Designing a nanobody against a bacterial addiction module antidote protein

The site on this bacterial addiction module antidote protein poses a problem of mixed chemistry. Its largely helical surface sets tyrosines and aliphatic side chains among acidic, basic and other polar groups. A binder has to cover the greasy parts while leaving nearby charges with either a partner or access to water.

Target sequence: MEASVSYHDELIKYLKDPRAACAYLNTALEEGDRKHFLIALRNVAEAQGGLLTLSRRLRMNRGHLYKILSKGGNPEIDSLHQILRAFGLDLAIVPRKNRKAA

The binder is a nanobody (VHH) of 119 residues, with three binding loops, CDR1 to CDR3, on a supporting framework.

Starting sequence: QVQLQESGGGLVQAGGSLRLSCAASGYTGKNYAMAWYRQAPGKEREFVAAIVGPRLRIYADSVKGRFTISRDNAKNTVYLQMNSLKPEDTAVYYCAAFDRARVGGSPYWGQGTQVTVSS

Predicted structure:
């Protein structure tokens, strides 16, 4: 397998844009799979400088951040909100009709 | 065991269009990101487009605005609509399936389909 054709590298490049990160995270949420959503959060964190940088920006205990975003993690709503705001994103409640009807 | 079969390649004049198909079997669609890659003679295999989950689509800069990736989950089939084709789009096009839970894991590959764009 050739490292130069890695889908992951293209994804990380794409996720540096907050609008792209927003769409990516919302896609993971709509699937309803917490594992995929946690992976998505870690990928956006990687695009935004990595988990160490994120923990410093949030002034969050580094071990706690790693744990809540790991396999099997279940971040509390306050932690999720802080992480998303560090990405330049906010949480919103939208009506469920044809999903994300504009 | 994921198996991928591409189809729809062929010879087309510059400016023309082709639609590639990738039929997949042996997997649950939501666990995999599906992608198209291409390889021209003498060059490395390069990323073209990916679809992740129901709506996220990612494109290489060289194909944005001309190519569209889509998926029909009922048929377990991914499509690449290629419009405004150029001679430099000539390549073997490969479908790939990446496990979304495994960062850096090896994808499953199809056998490829030849696309030739004549000037």
């Amino acid at each position: 397998m050739e490292a130069s054709v890695s889908y992951h590298d293209e994804l990380i490049k794409y996720l540096k844009d907050p609008r792209a990160a927003c769409a990516y995270l919302n896609t993971a949420l709509e699937e309803g799979d917490r594992k995929h959503f946690l992976i998505a959060l870690r990928n956006v964190a990687e695009a935004q400088g990595g988990l160490l940088t994120l923990s410093r920006r949030l002034r969050m205990n580094r071990g706690h951040l790693y744990k809540i975003l790991s396999k099997g993690g279940n971040p509390e709503i306050d932690s999720l909100h802080q992480i998303l705001r560090a990405f330049g994103l906010d949480l919103a409640i939208v009506p469920r009709k044809n999903r994300k009807a504009a | 065991q994921v198996q991928l079969q591409e189809s729809g390649g062929g010879l087309v004049q510059a400016g023309g269009s082709l639609r590639l198909s990738c039929a997949a079997s042996g997997y649950t669609g939501k666990n995999y990101a599906m992608a198209w890659y291409r390889q021209a003679p003498g060059k490395e295999r390069e990323f073209v487009a990916a679809i992740v989950g129901p709506r996220l689509r990612i494109y290489a800069d060289s194909v944005k605005g001309r190519f569209t990736i889509s998926r029909d989950n009922a048929k377990n089939t991914v499509y690449l609509q290629m419009n405004s084709l150029k001679p430099e789009d000539t390549a073997v096009y490969y479908c790939a399936a990446f496990d979304r839970a495994r960062v850096g894991g090896s994808p499953y590959w199809g056998q490829g389909t030849q696309v030739t764009v004549s000037s």

Residues are numbered sequentially along each chain, not by an antibody scheme. All structures and binding outcomes here are computed predictions, not measurements. Each design is made from, and compared with, the best one so far, called the current lead.

Design 1. V103K replaces a valine in CDR3 with lysine. The starting nanobody has no reliably modelled position on the target, so the valine's contacts are unknown. What does a positive charge do here?

Result: The design is predicted to bind better and becomes the current lead. K103 lies against target H8 and forms a salt bridge with target E46. Lysine's long chain and charged tip probably anchor the loop in a way valine cannot.

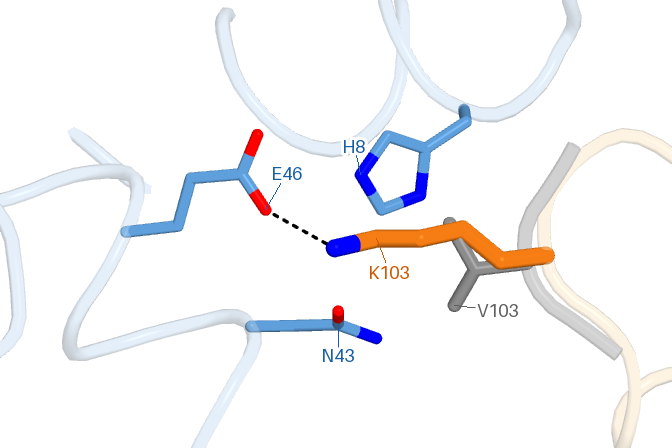
V103K near target H8, N43 and E46, with the old side chain gray, the new one orange and target residues blue. Each close-up shows one of several predicted models, with close polar atoms joined by dashes; the description keeps to bonds found in a majority of the models.

Design 2. N31D changes a CDR1 asparagine that grazes target H36, while K103R changes the lysine that meets target H8 and E46. How does the pair fare?

Result: Predicted binding is about the same, and neither substitution is kept. R103 preserves the lysine's contacts. D31 gains a salt bridge to target K35 and a hydrogen bond to H36, but repulsion from nearby target D33 may offset them.

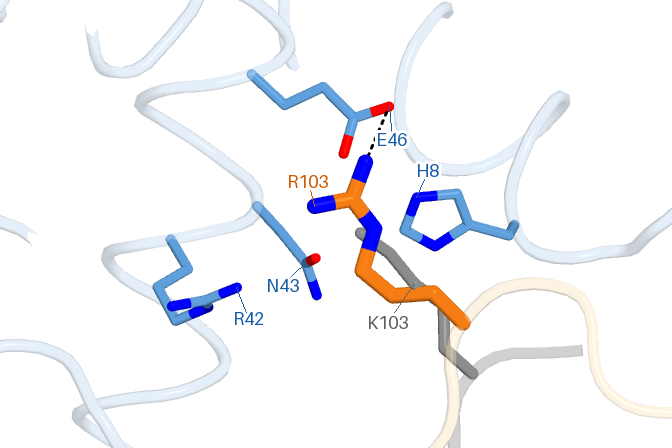
K103R with target H8, R42, N43 and E46.

Design 3. V52F enlarges a CDR2 residue resting on target Y7, and A101V enlarges a CDR3 residue that only brushes target H36 and I39. What follows from the added bulk?

Result: The pair is expected to hurt and is dropped. The nanobody can no longer be placed with confidence. Crowding is plausible, but the effect cannot be assigned to either substitution.

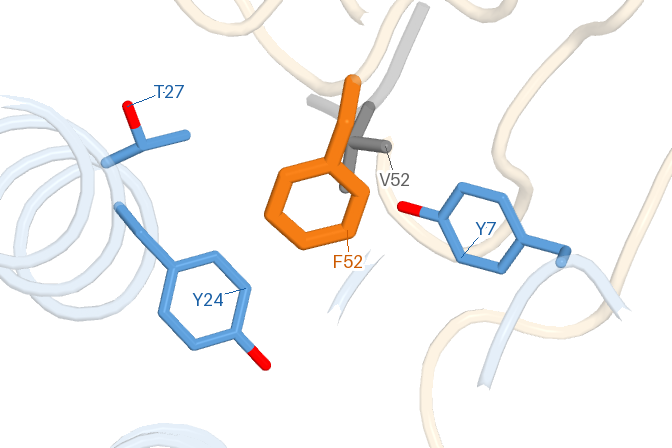
V52F with target Y7, Y24 and T27.

Design 4. L56I moves the branch point of a CDR2 side chain that touches target Y14 and Y24. Does shape matter when size stays constant?

Result: Isoleucine is predicted to be advantageous and is carried forward. I56 keeps both tyrosine contacts and adds target A23 and T27, which suggests that branching nearer the backbone fits this largely nonpolar patch more closely.

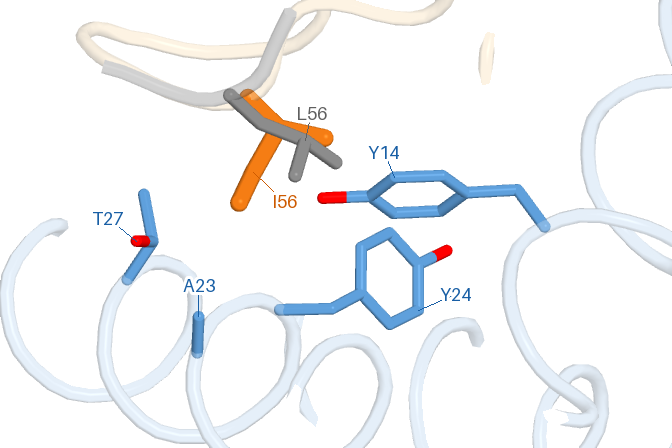
L56I with target Y14, A23, Y24 and T27.

Design 5. I58V shortens a CDR2 residue lying against target L11 and Y14. What is the effect of removing one carbon?

Result: The substitution is predicted to be tolerated, without gain, so the current lead stands. V58 keeps target Y14 and trades L11 for E10, while nanobody F47 meets target Y7. These shifts may balance out.

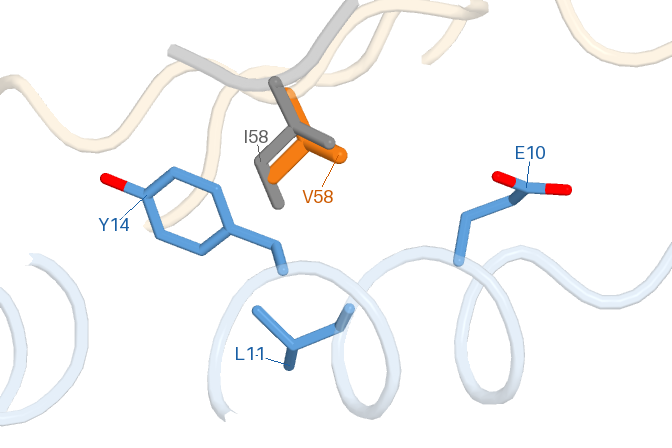
I58V with target E10, L11 and Y14.

Design 6. P54N puts a polar, more flexible residue in place of a CDR2 proline that sits against target T27 and E31. How does the interface respond?

Result: Predicted binding hardly changes, and proline stays. N54 makes no consistent contact with the target, so the proline's contacts seem to contribute little.

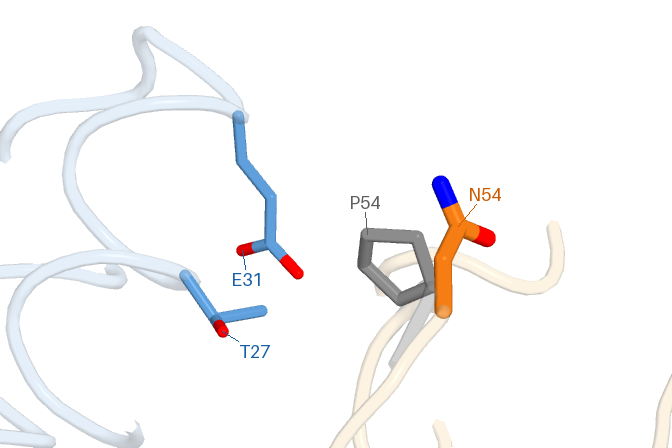
P54N with target T27 and E31.

Design 7. I58V again trims the residue touching target L11 and Y14, now alongside R100G, which removes a CDR3 arginine paired with target E31. What do they do together?

Result: This design is predicted to bind far worse and is discarded. No reliable binding arrangement emerges. Because I58V alone is tolerated in the same background, R100G is the likely cause, perhaps because glycine leaves CDR3 too flexible.

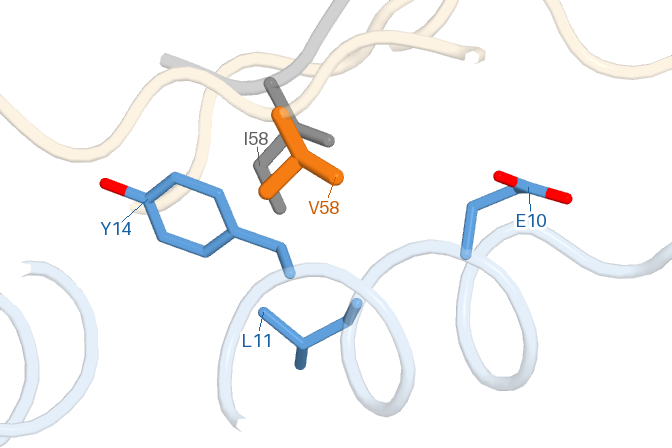
I58V, one of the paired substitutions, with target E10, L11 and Y14.

Design 8. A101K places a long, charged side chain in CDR3, where alanine only just reaches target I39. What does the extra reach bring?

Result: Lysine is expected to hurt, so alanine remains. K101 rests against target H36 and I39, but nanobody N31 loses its hydrogen bond to H36. The new packing may not repay the disturbance to that polar contact.

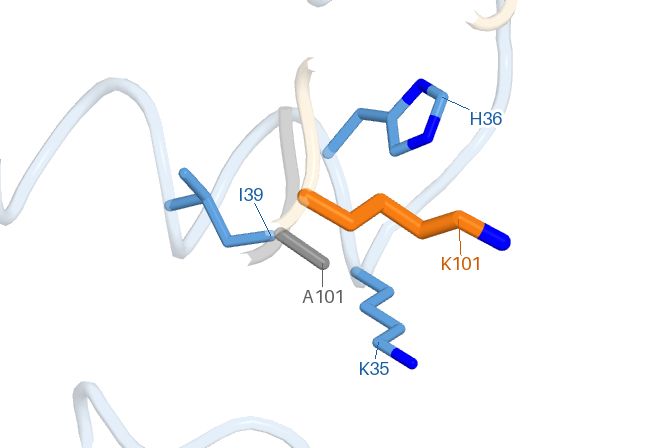
A101K with target K35, H36 and I39.

Design 9. I56P introduces a rigid ring where isoleucine contacts target Y14, A23, Y24 and T27. How does CDR2 take the change?

Result: Proline is predicted to be damaging and is not kept. P56 touches only target T27. Nanobody V52 gains contact with target L11, and nanobody R55 trades its hydrogen bond to T27 for simple packing. Uncovering the tyrosines probably accounts for the loss.

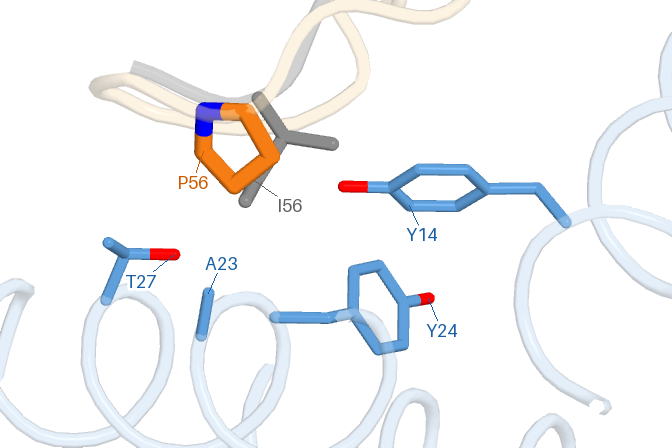
I56P with target Y14, A23, Y24 and T27.

Design 10. F98G removes a CDR3 aromatic ring that lies against target Y7. What happens without this side chain?

Result: The nanobody is predicted to bind far worse, and the current lead is unchanged. Its placement on the target becomes uncertain. Glycine probably leaves a gap beside Y7 and may also loosen the loop.

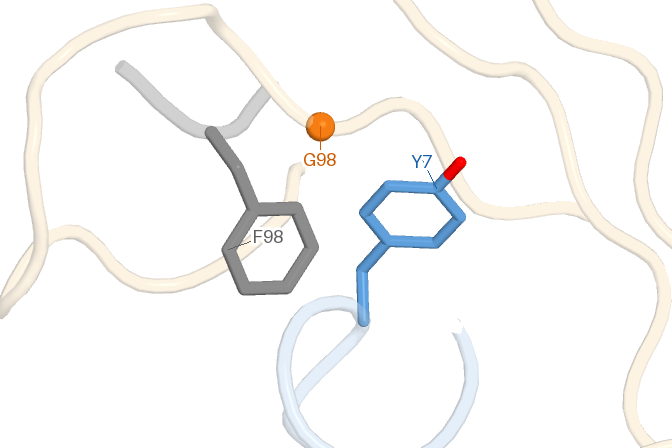
F98G with target Y7.

Design 11. N31D adds a negative charge where asparagine hydrogen-bonds to target H36, and F98L replaces the ring on target Y7 with an aliphatic group. How does this combination compare?

Result: It is expected to help, and both substitutions join the current lead. D31 keeps the hydrogen bond and adds a salt bridge to target K35, while L98 contacts target S4 and Y7. Nanobody K30 gains a hydrogen bond to the backbone of target E31, and framework Y37 shifts from target V5 and Y7 to A3. Charge pairing and repacking may both contribute, since neither substitution is tested alone.

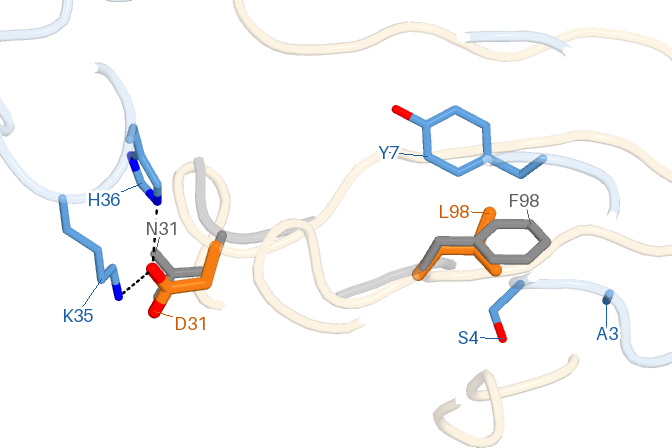
F98L and N31D with target A3, S4, Y7, K35 and H36.

Design 12. G53F adds a large ring in CDR2, where glycine makes only glancing contact with target E31. What comes of filling this space?

Result: The design is predicted to bind worse, so glycine stays. F53 contacts target Y24, T27, A28 and E31, but nanobody K30 loses its bond to the E31 backbone. The ring may displace its neighbors or strain the loop, outweighing the added contact.

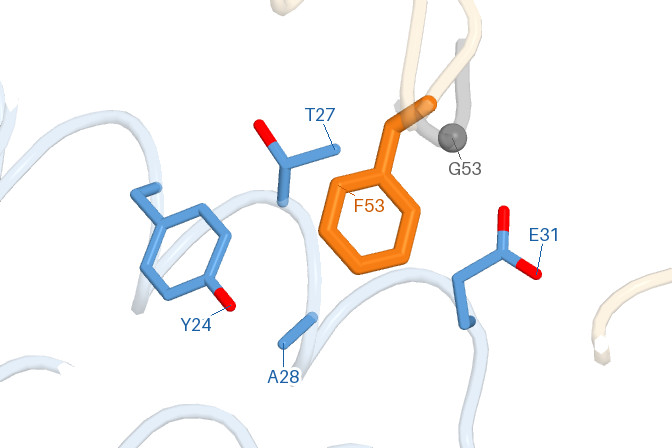
G53F with target Y24, T27, A28 and E31.

Design 13. P54L replaces the proline on target T27 and E31, and G105S replaces a CDR3 glycine whose backbone hydrogen-bonds to target S4. What is the net effect?

Result: The pair is predicted to be tolerated but offers no advantage and is left behind. L54 touches target E30 and E31, while S105 has no lasting contact. In the nanobody, Y37 gains a hydrogen bond to the backbone of target Y7, whereas K30 and R55 lose theirs to target E31 and T27. Gains and losses may cancel.

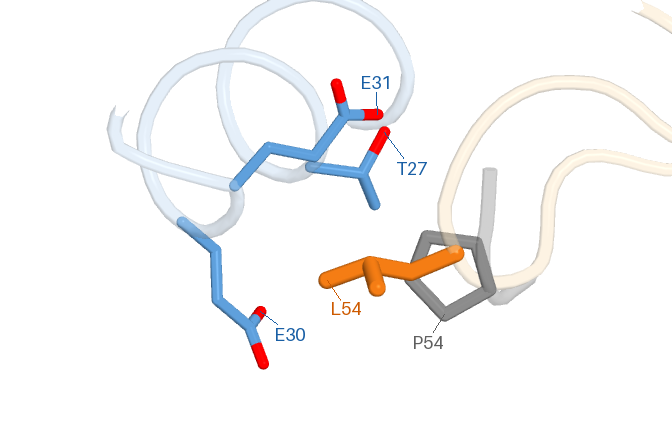
P54L with target T27, E30 and E31.

Design 14. P54S puts a hydroxyl where proline meets target T27 and E31. R100L replaces an arginine that forms a salt bridge with E31 and leans on target H36. How does this exchange turn out?

Result: Together the substitutions are predicted to be advantageous, and both are kept. S54 hydrogen-bonds to target E31 through its backbone and side chain. L100 only skims target Y7 and I39, and nanobody K30 loses its bond to the E31 backbone. Serine may take over as the glutamate's partner while leucine supports the loop, though their effects cannot be separated.

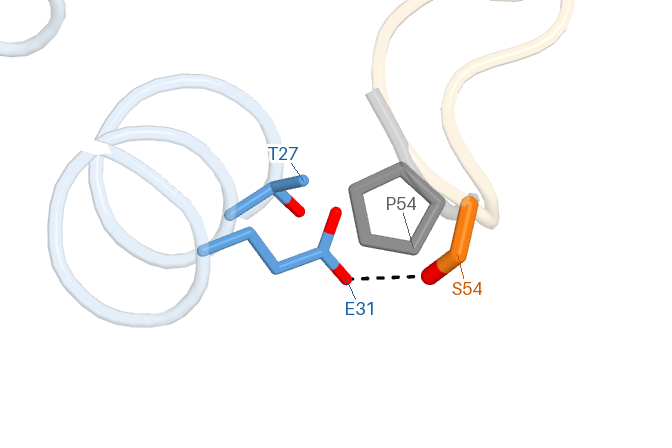
P54S with target T27 and E31.

Design 15. I56L restores the original leucine where isoleucine covers target Y14, A23, Y24 and T27. Does the choice of isomer matter in these altered surroundings?

Result: The reversal is predicted to be very damaging, so isoleucine remains. L56 holds only target Y24. Contacts also disappear in CDR1: the K30 backbone bond to target H36, the D31 salt bridge to target K35, and the packing of A33 on target Y7. The fit at position 56 may therefore help seat the neighboring loop.

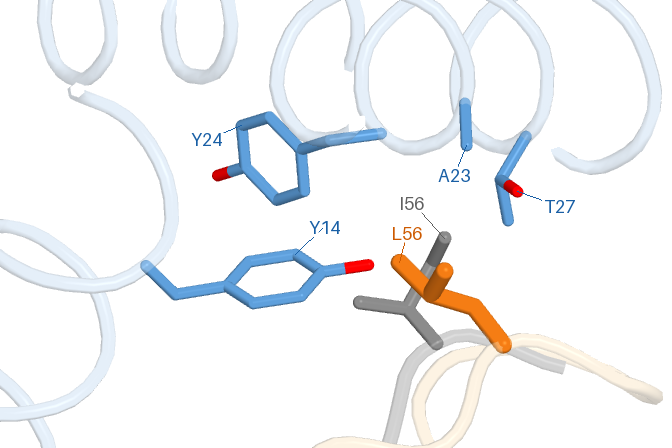
I56L with target Y14, A23, Y24 and T27.

Design 16. P107A replaces a CDR3 proline that lightly touches target A3. Does losing the ring make a difference?

Result: No clear change in binding is predicted, and the current lead is retained. A107 makes similarly faint contact with target A3, suggesting a peripheral position.

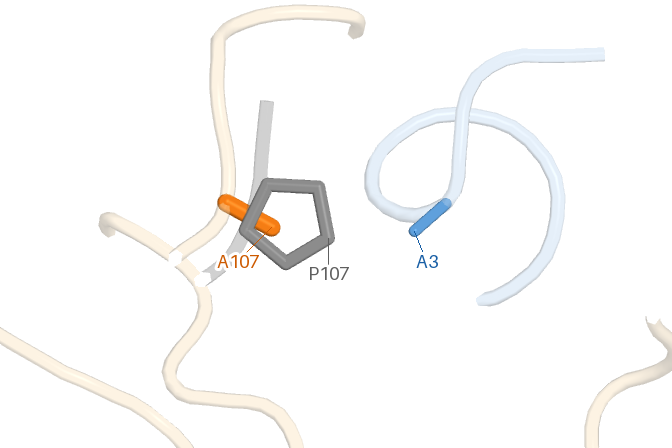
P107A with target A3.

The best design overall is design 14, which carries N31D, P54S, L56I, F98L, R100L and V103K. It is predicted to bind far better than the starting nanobody, with a confidently modelled interface.

Final sequence: QVQLQESGGGLVQAGGSLRLSCAASGYTGKDYAMAWYRQAPGKEREFVAAIVGSRIRIYADSVKGRFTISRDNAKNTVYLQMNSLKPEDTAVYYCAALDLARKGGSPYWGQGTQVTVSS

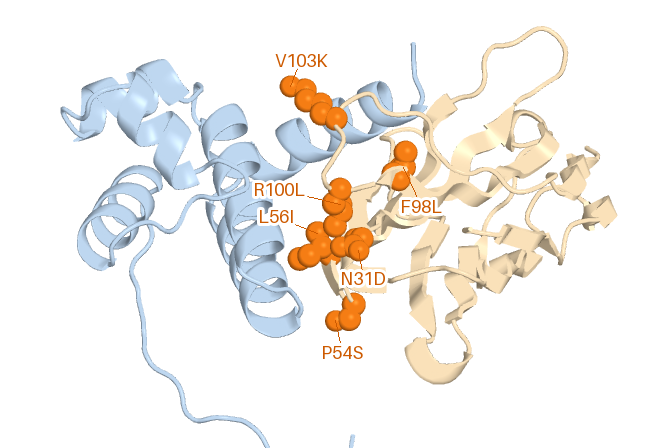
The whole final complex, with the target pale blue, the nanobody pale orange and side chains that differ from the start as orange spheres.

For this target, the predictions favor a closely fitted nonpolar core. Isoleucine at nanobody position 56 covers target Y14, A23, Y24 and T27, with isoleucine or valine at 58 alongside. Target Y7 calls for a substantial hydrophobic side chain at 98, such as leucine, supported by nanobody A33, F47, A50 and V52.

Around that core, the predictions favor matched polar partners: a positive residue at 103 for target E46 and, in the combinations tested, aspartate at 31 for target K35 and H36 and serine at 54 for target E31. Nanobody R55 and D61 add salt bridges to target E30 and K13, respectively.

They disfavor glycine at 98 and probably at 100, leucine or proline at 56, phenylalanine at 53, lysine at 101, and V52F combined with A101V. Extra bulk is not expected to help merely because it touches more of the target.